The target is a rhodanese-like domain-containing protein from the Terrabacteria group.

Target sequence: MLASYEEVKATVEQQANASAVLIDSRSHDRYAGKVEPIDRIAGHIPGAVNYFWKEGLTDGTFKDSDMQRERFAAMNIDQPVIVYCGSGITATPNYIALKQAGYQHVKLYAGSYSDWISYPDNSVE

Starting binder, the first reference: QSEWREAIYEFPKLLKTVARTDKNPERRKKLREARRAADRLLRAAESGKPTQKELAEFFEKFDI

Folding the sequences together gives this model.
């Protein structure tokens, strides 16, 4: 269920060879570094792709499994996935959505972006 | 829908873990507040159902 900081760090260091996909669950503008109302450093964890958590819902209701699978269709269903957000809370809807879509290896990086940027040697994109 | 209901039972556990691992003391305080709000949502689910709308409003409030 949970990914450690060490798992995420290893994934970032593997880059194109990484088996796991990092998903940034924050808004596009936070992911792109255009706005950062909360954390000190704007950007995202290197190599992460963006799936805004609200896009997993329609009118406050989770999309069904077929809609979630279509949303995540660019990723192989057997691929390990690590979801994060700013502080871990809003990664939870994507965790649920990925399980709805049939992904078997989904983990949540609880520390999320706030933890990543707390290490002075970590870069952002 | 069963994955959604299963995740509702895991949600307080995830929030407790999230609150424990955040290194910023002020954010940990906000995360503990979010955990207490989530416990109220879970109790409502046991006596009936919180709507998915109530859960979405929770996530918007604590989108940190």
């Amino acid at each position: 269920m949970l990914a450690s900081y060490e798992e995420v760090k290893a994934t970032v260091e593997q880059q194109a060879n990484a088996s796991a996909v990092l998903i940034d669950s924050r808004s596009h503008d936070r992911y792109a570094g255009k706005v950062e109302p909360i954390d000190r450093i704007a950007g995202h964890i290197p190599g992460a792709v963006n799936y805004f958590w609200k896009e997993g819902l329609t009118d406050g209701t989770f999309k069904d499994s077929d809609m979630q699978r279509e949303r995540f269709a660019a990723m192989n269903i057997d691929q390990p996935v690590i979801v994060y957000c700013g502080s871990g809370i809003t990664a939870t809807p994507n965790y649920i959505a990925l399980k709805q879509a049939g992904y078997q290896h989904v983990k949540l990086y609880a520390g999320s972006y706030s933890d990543w940027i707390s290490y002075p040697d970590n870069s952002v994109e | 829908q069963s994955e959604w209901r299963e995740a509702i039972y895991e949600f307080p556990k995830l929030l407790k873990t999230v609150a424990r691992t955040d290194k910023n003391p002020e954010r940990r305080k906000k995360l503990r507040e979010a955990r207490r709000a989530a416990d109220r949502l879970l109790r409502a689910a046991e006596s009936g159902k919180p709507t998915q709308k109530e859960l979405a409003e929770f996530f918007e409030k604590f989108d940190i």

All structures and outcomes here come from prediction, with nothing measured in an experiment.

Problem. Binder Asp22 hydrogen-bonds to target Ser114, and binder Leu31 rests on target Ile89. What follows from Asp22Asn with Leu31Arg?

Solution. The calculation favors the pair, which becomes the reference. Asn22 bonds to the backbone of target Ser87 and touches Gly111, while Arg31 finds no lasting partner. A neutral amide may suit that backbone, but the two changes are not separated.

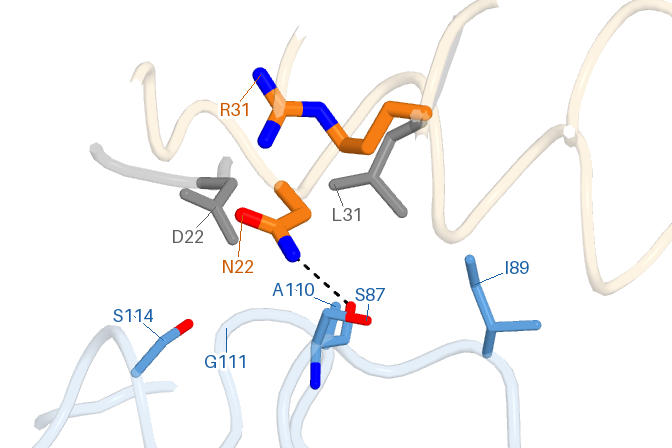
Asp22Asn and Leu31Arg near target Ser87, Ile89 and Ser114, with old side chains gray, new ones orange and target residues blue. In every panel, a dashed line is a polar contact in that particular model; only those that persist from model to model count as bonds in the text.

Problem. Binder Glu3 hydrogen-bonds to target Ser65 and, through its backbone, to Gln100. How does Glu3Arg fare?

Solution. It is predicted to be harmless, without gain, so the reference stays. Arg3 loses Ser65 but lies against Gln100 and keeps the backbone bond, suggesting that the Ser65 bonds are replaceable.

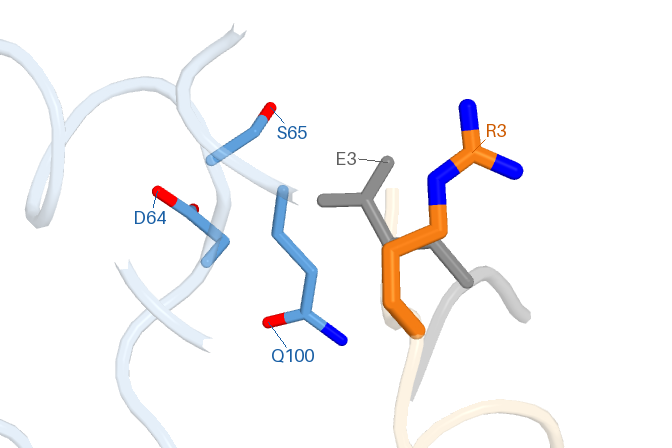
Glu3Arg near target Ser65 and Gln100.

Problem. Binder Glu60 lies against target Trp53 and forms a salt bridge with Lys54. What does Glu60Leu do?

Solution. It comes out behind in the prediction and is dropped. Leu60 touches both residues but cannot pair with the charge. A polar side chain probably suits the lysine better.

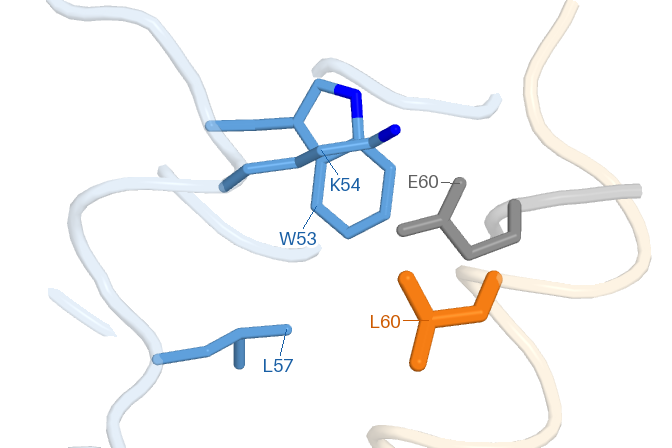
Glu60Leu near target Trp53 and Lys54.

Problem. Binder Phe11 contacts target Phe62, Thr92, Pro93 and Ile96; binder Ala56 grazes target Trp53, Leu57 and Gly60; binder Phe59 covers target Trp53, Phe62, Ile89, Thr90 and Pro93. How do Phe11Ile, Ala56Ile and Phe59Leu fare together?

Solution. They are predicted to be helpful and are carried forward. Ile11 keeps target Thr92, Pro93 and Ile96, Leu59 keeps Trp53, Thr90 and Pro93, and Ile56 reaches Leu57 and Phe62. Branched aliphatic groups may fit this nonpolar surface better, though the credit is shared.

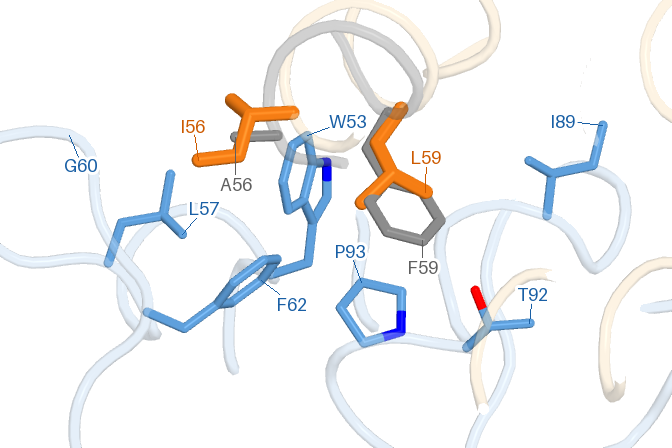
Phe59Leu and Ala56Ile near target Trp53, Leu57, Phe62 and Pro93.

Problem. Binder Trp4 leans on target Phe62, and the binder's own Phe62 on target Ile89. What comes of Trp4Met with Phe62Tyr?

Solution. This trial comes out ahead in the prediction and becomes the reference. Tyr62 retains target Ile89. Met4 only brushes target Phe62, which binder Ala7 now contacts, so less bulk may let the first helix settle closer.

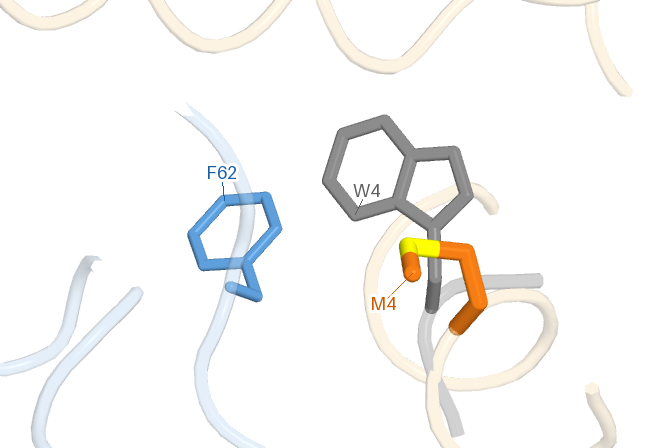
Trp4Met near target Phe62.

Problem. Binder Ile11 now sits among target Phe62, Thr92, Pro93 and Ile96, while binder Phe58 grazes target Ile89. What is expected of Ile11Ser with Phe58Tyr?

Solution. The calculation strongly disfavors them, and neither is kept. Tyr58 remains at the margin, but Ser11 has only a faint contact with target Ile96. Leaving that hydrophobic patch unfilled is the likely cost.

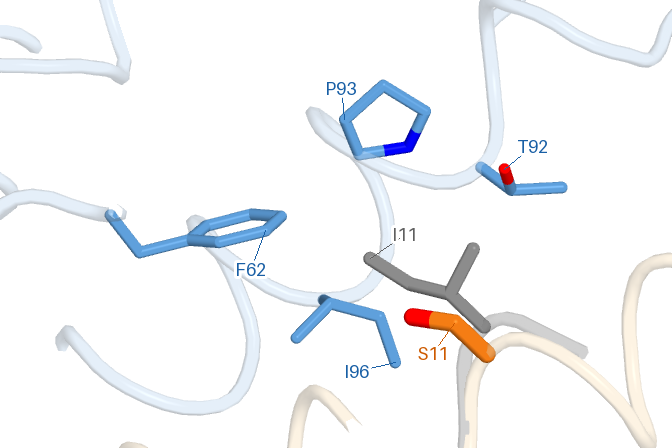
Ile11Ser near target Phe62, Thr92, Pro93 and Ile96.

Problem. Binder Ile11 occupies the same patch, and binder Ile56 touches target Leu57 and Phe62. How do Ile11Thr and Ile56Val compare?

Solution. They are predicted to be harmful and are discarded. Thr11 merely skims the patch, and Val56 loses target Phe62. Both retain branching but probably lack enough nonpolar reach.

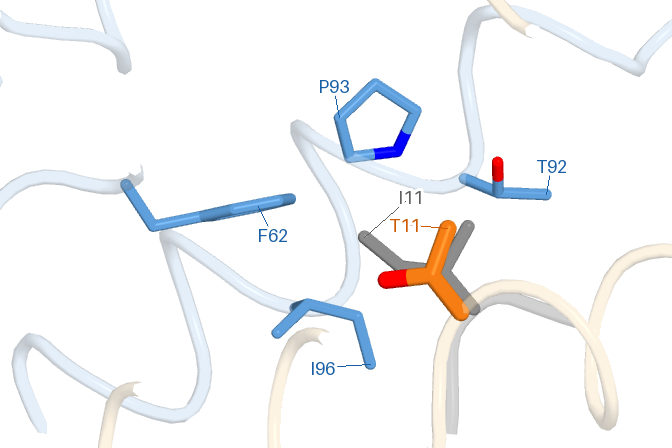
Ile11Thr near target Phe62, Thr92, Pro93 and Ile96.

Problem. Binder Ile56 meets target Leu57 and Phe62, and binder Leu59 meets target Trp53, Thr90 and Pro93. What about Ile56Val with Leu59Tyr?

Solution. The pair falls behind in the prediction, so the reference stands. Val56 keeps both partners, and Tyr59 adds target Phe62, Ile89 and a hydrogen bond to Thr92. However, binder Ile11 loses target Thr92 and Pro93, suggesting that the ring crowds it out.

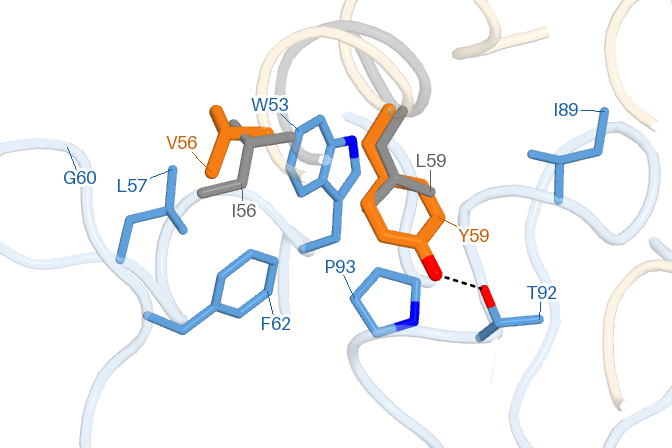
Leu59Tyr and Ile56Val near target Trp53, Leu57, Thr92 and Pro93.

Problem. Binder Asn24 hydrogen-bonds to target Ser114. Binder Ile64 touches target Ile38 and bonds through its backbone to Ser87. What do Asn24Leu and Ile64Val do?

Solution. They are disfavored by the calculation and left out. Val64 preserves its contacts, while Leu24 lies against target Ser114 and Asp115 without a hydrogen bond. A greasy group probably suits these polar neighbors poorly.

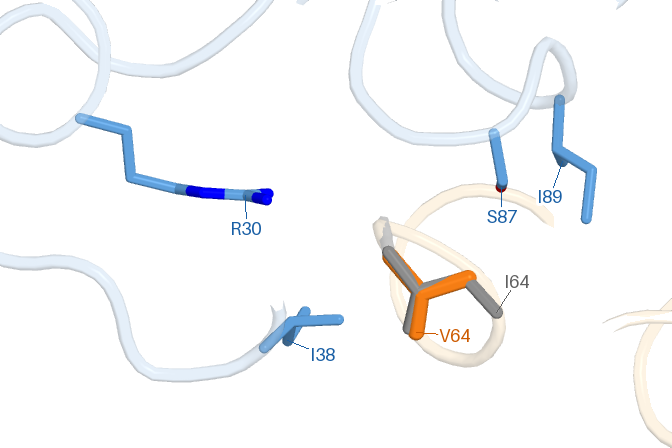
Ile64Val near target Ile38 and Ser87.

Problem. Binder Leu15 contacts target Ile89 and Thr92, binder Arg27 pairs with target Asp39, and binder Gln52 contacts target Thr61 and Phe62. How do Leu15Phe, Arg27Tyr and Gln52Asn fare?

Solution. The trio is predicted to be harmful and is dropped. Phe15 loses target Thr92, and Asn52 keeps only Thr61. Tyr27 trades the salt bridge for a hydrogen bond and touches target Ile38 and Ser114. Excess bulk at 15 is one possible cause.

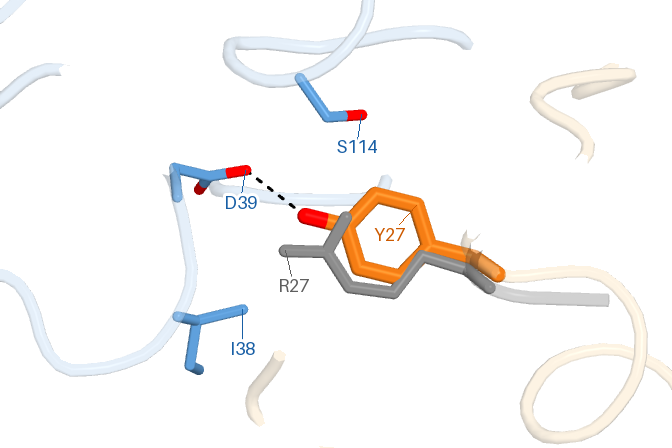
Arg27Tyr near target Ile38, Asp39 and Ser114.

Problem. Binder Glu60 contacts target Trp53 and pairs with Lys54, while binder Ile64 meets target Ile38 and Ser87. What follows from Glu60Gln with Ile64Glu?

Solution. The prediction is about level, and the reference stays. Gln60 keeps only target Trp53, while Glu64 keeps Ile38 and hydrogen-bonds with Arg30, Gly86 and Ser87. Either these bonds compensate, or polarity at 60 matters more than the salt bridge.

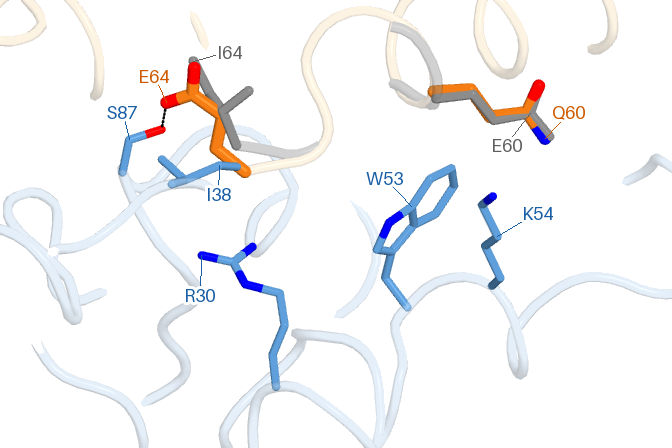
Ile64Glu and Glu60Gln near target Arg30, Trp53, Lys54 and Ser87.

Problem. Binder Ile11 fills the patch around target Pro93, and binder Ile64 contacts target Ile38 and Ser87. What comes of Ile11Tyr with Ile64Leu?

Solution. They come out far behind in the prediction and are discarded. Tyr11 keeps the same partners, but Leu64 loses the backbone bonds and only grazes the target. That loss may contribute, as may the ring's bulk, since binder Ala7 leaves target Phe62.

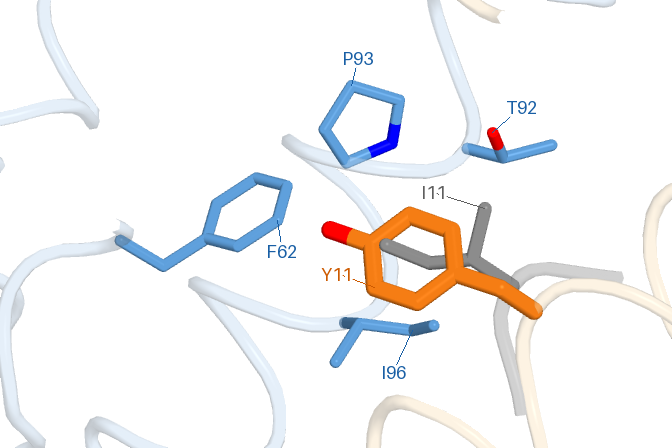
Ile11Tyr near target Phe62, Thr92, Pro93 and Ile96.

Problem. Binder Leu15 rests on target Ile89 and Thr92. What does Leu15Val do?

Solution. It is strongly favored by the calculation and becomes the reference. Val15 has the same partners, so its contacts do not explain the gain. A shorter side chain may seat the helix better: binder Asn24 and Arg27 now bond to the backbones of target Ser114 and Ile38, respectively.

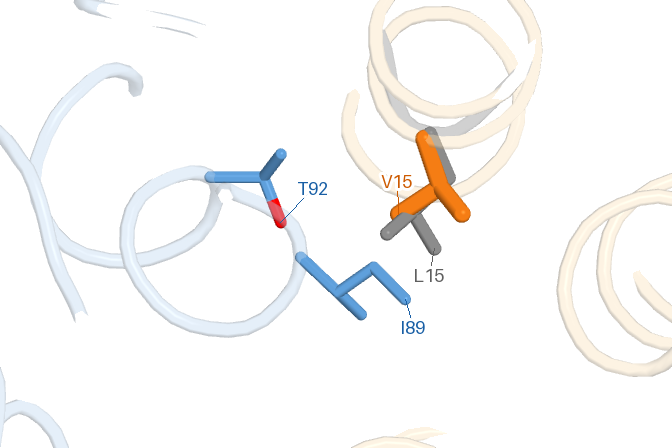
Leu15Val near target Ile89 and Thr92.

Problem. Binder Thr21 touches target Leu2 and Ala110, and binder Tyr62 touches target Ile89. How do Thr21Pro and Tyr62Trp fare?

Solution. The calculation disfavors them, so neither is kept. Trp62 retains target Ile89, but Pro21 loses contact, and binder Asn22 loses its bonds to the backbones of target Ser87 and Ala110. Proline may distort the end of the helix.

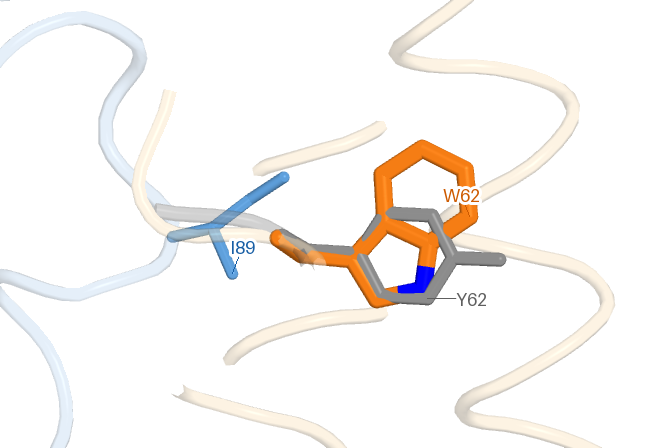
Tyr62Trp near target Ile89.

Problem. Binder Ile11 and Leu59 both touch target Pro93 and its neighbors. What is expected of Ile11Met with Leu59Gln?

Solution. They are predicted to be very harmful and are dropped. Met11 loses target Thr92, while Gln59 hydrogen-bonds to it and adds Ile89. One likely cost is placing a polar amide in largely nonpolar surroundings.

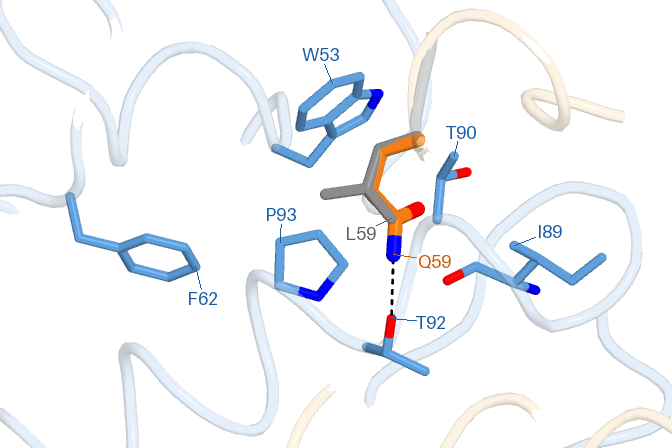
Leu59Gln near target Trp53, Ile89, Thr92 and Pro93.

Problem. Binder Arg27 contacts target Ile38 and pairs with Asp39. Binder Gln52 touches target Thr61 and bonds to the backbone of target Phe62. What do Arg27Phe and Gln52Glu do?

Solution. They come out ahead in the prediction and are carried forward. Phe27 keeps only its packing with target Ile38, and Glu52 has no persistent contact. Binder Gln1 now hydrogen-bonds to target Thr61 and Phe62, which may compensate, but the contacts leave the gain largely unexplained.

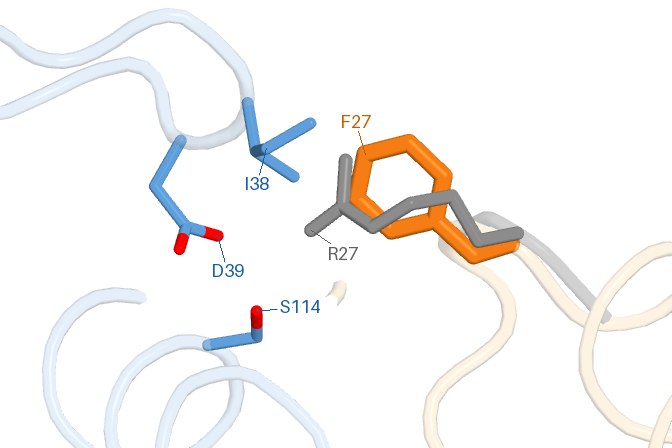
Arg27Phe near target Ile38 and Asp39.

Problem. Binder Arg31 just brushes target Ser87, and binder Lys53 has no regular partner. How do Arg31Phe and Lys53Arg fare?

Solution. They are predicted to be neutral, leaving the reference unchanged. Phe31 contacts target Ser87 and Ile89, while Arg53 stays free. Lost contacts at binder Leu14, Val18 and Asn24 may offset the added packing.

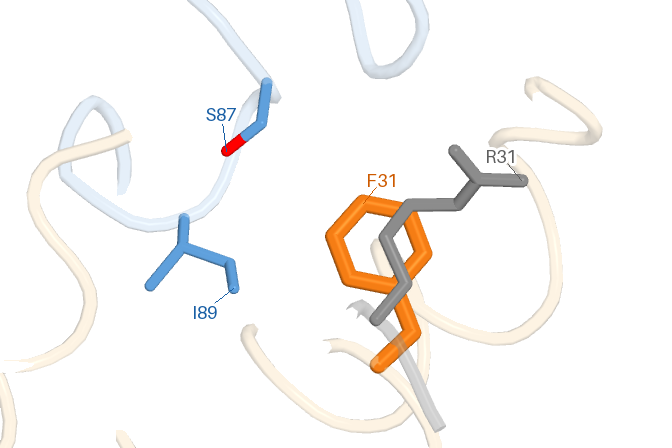
Arg31Phe near target Ser87 and Ile89.

The best design comes out far ahead of the start, with a confidently predicted interface. It carries Trp4Met, Phe11Ile, Leu15Val, Asp22Asn, Arg27Phe, Leu31Arg, Gln52Glu, Ala56Ile, Phe59Leu and Phe62Tyr.

Its sequence: QSEMREAIYEIPKLVKTVARTNKNPEFRKKRREARRAADRLLRAAESGKPTEKELIEFLEKYDI

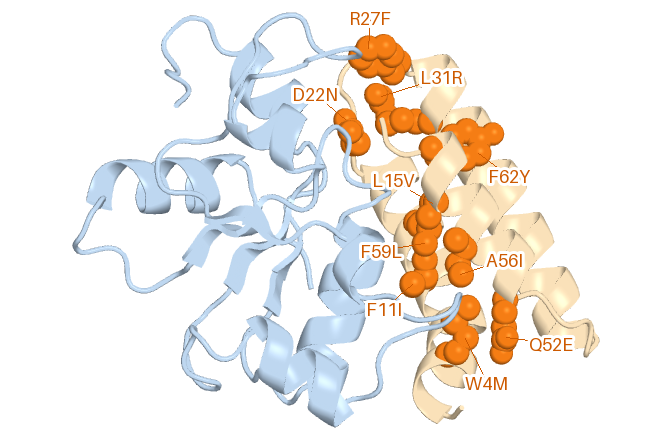
The final complex, with the target pale blue, the binder pale orange and side chains that differ from the start as orange spheres.

Against this target, the predictions favor compact, branched hydrophobic side chains over the surface formed by target Trp53, Leu57, Phe62, Ile89, Thr92, Pro93 and Ile96. These are binder Ile11, Val15, Ile56 and Leu59. Val15 has the clearest support, since the others changed only in combinations.

Around that core, the predictions favor keeping binder Asn22 and Asn24 to bond with the target backbone, and a polar residue at 60 beside target Lys54. Binder positions 3 and 31 appear tolerant, and the salt bridge to target Asp39 seems dispensable.

The predictions argue against small polar groups, tyrosine or methionine at binder position 11, tyrosine or glutamine at 59, leucine at 60, and probably bulk at 15 or proline at 21. Added contacts are not enough by themselves, and the fit of the hydrophobic core appears to matter more.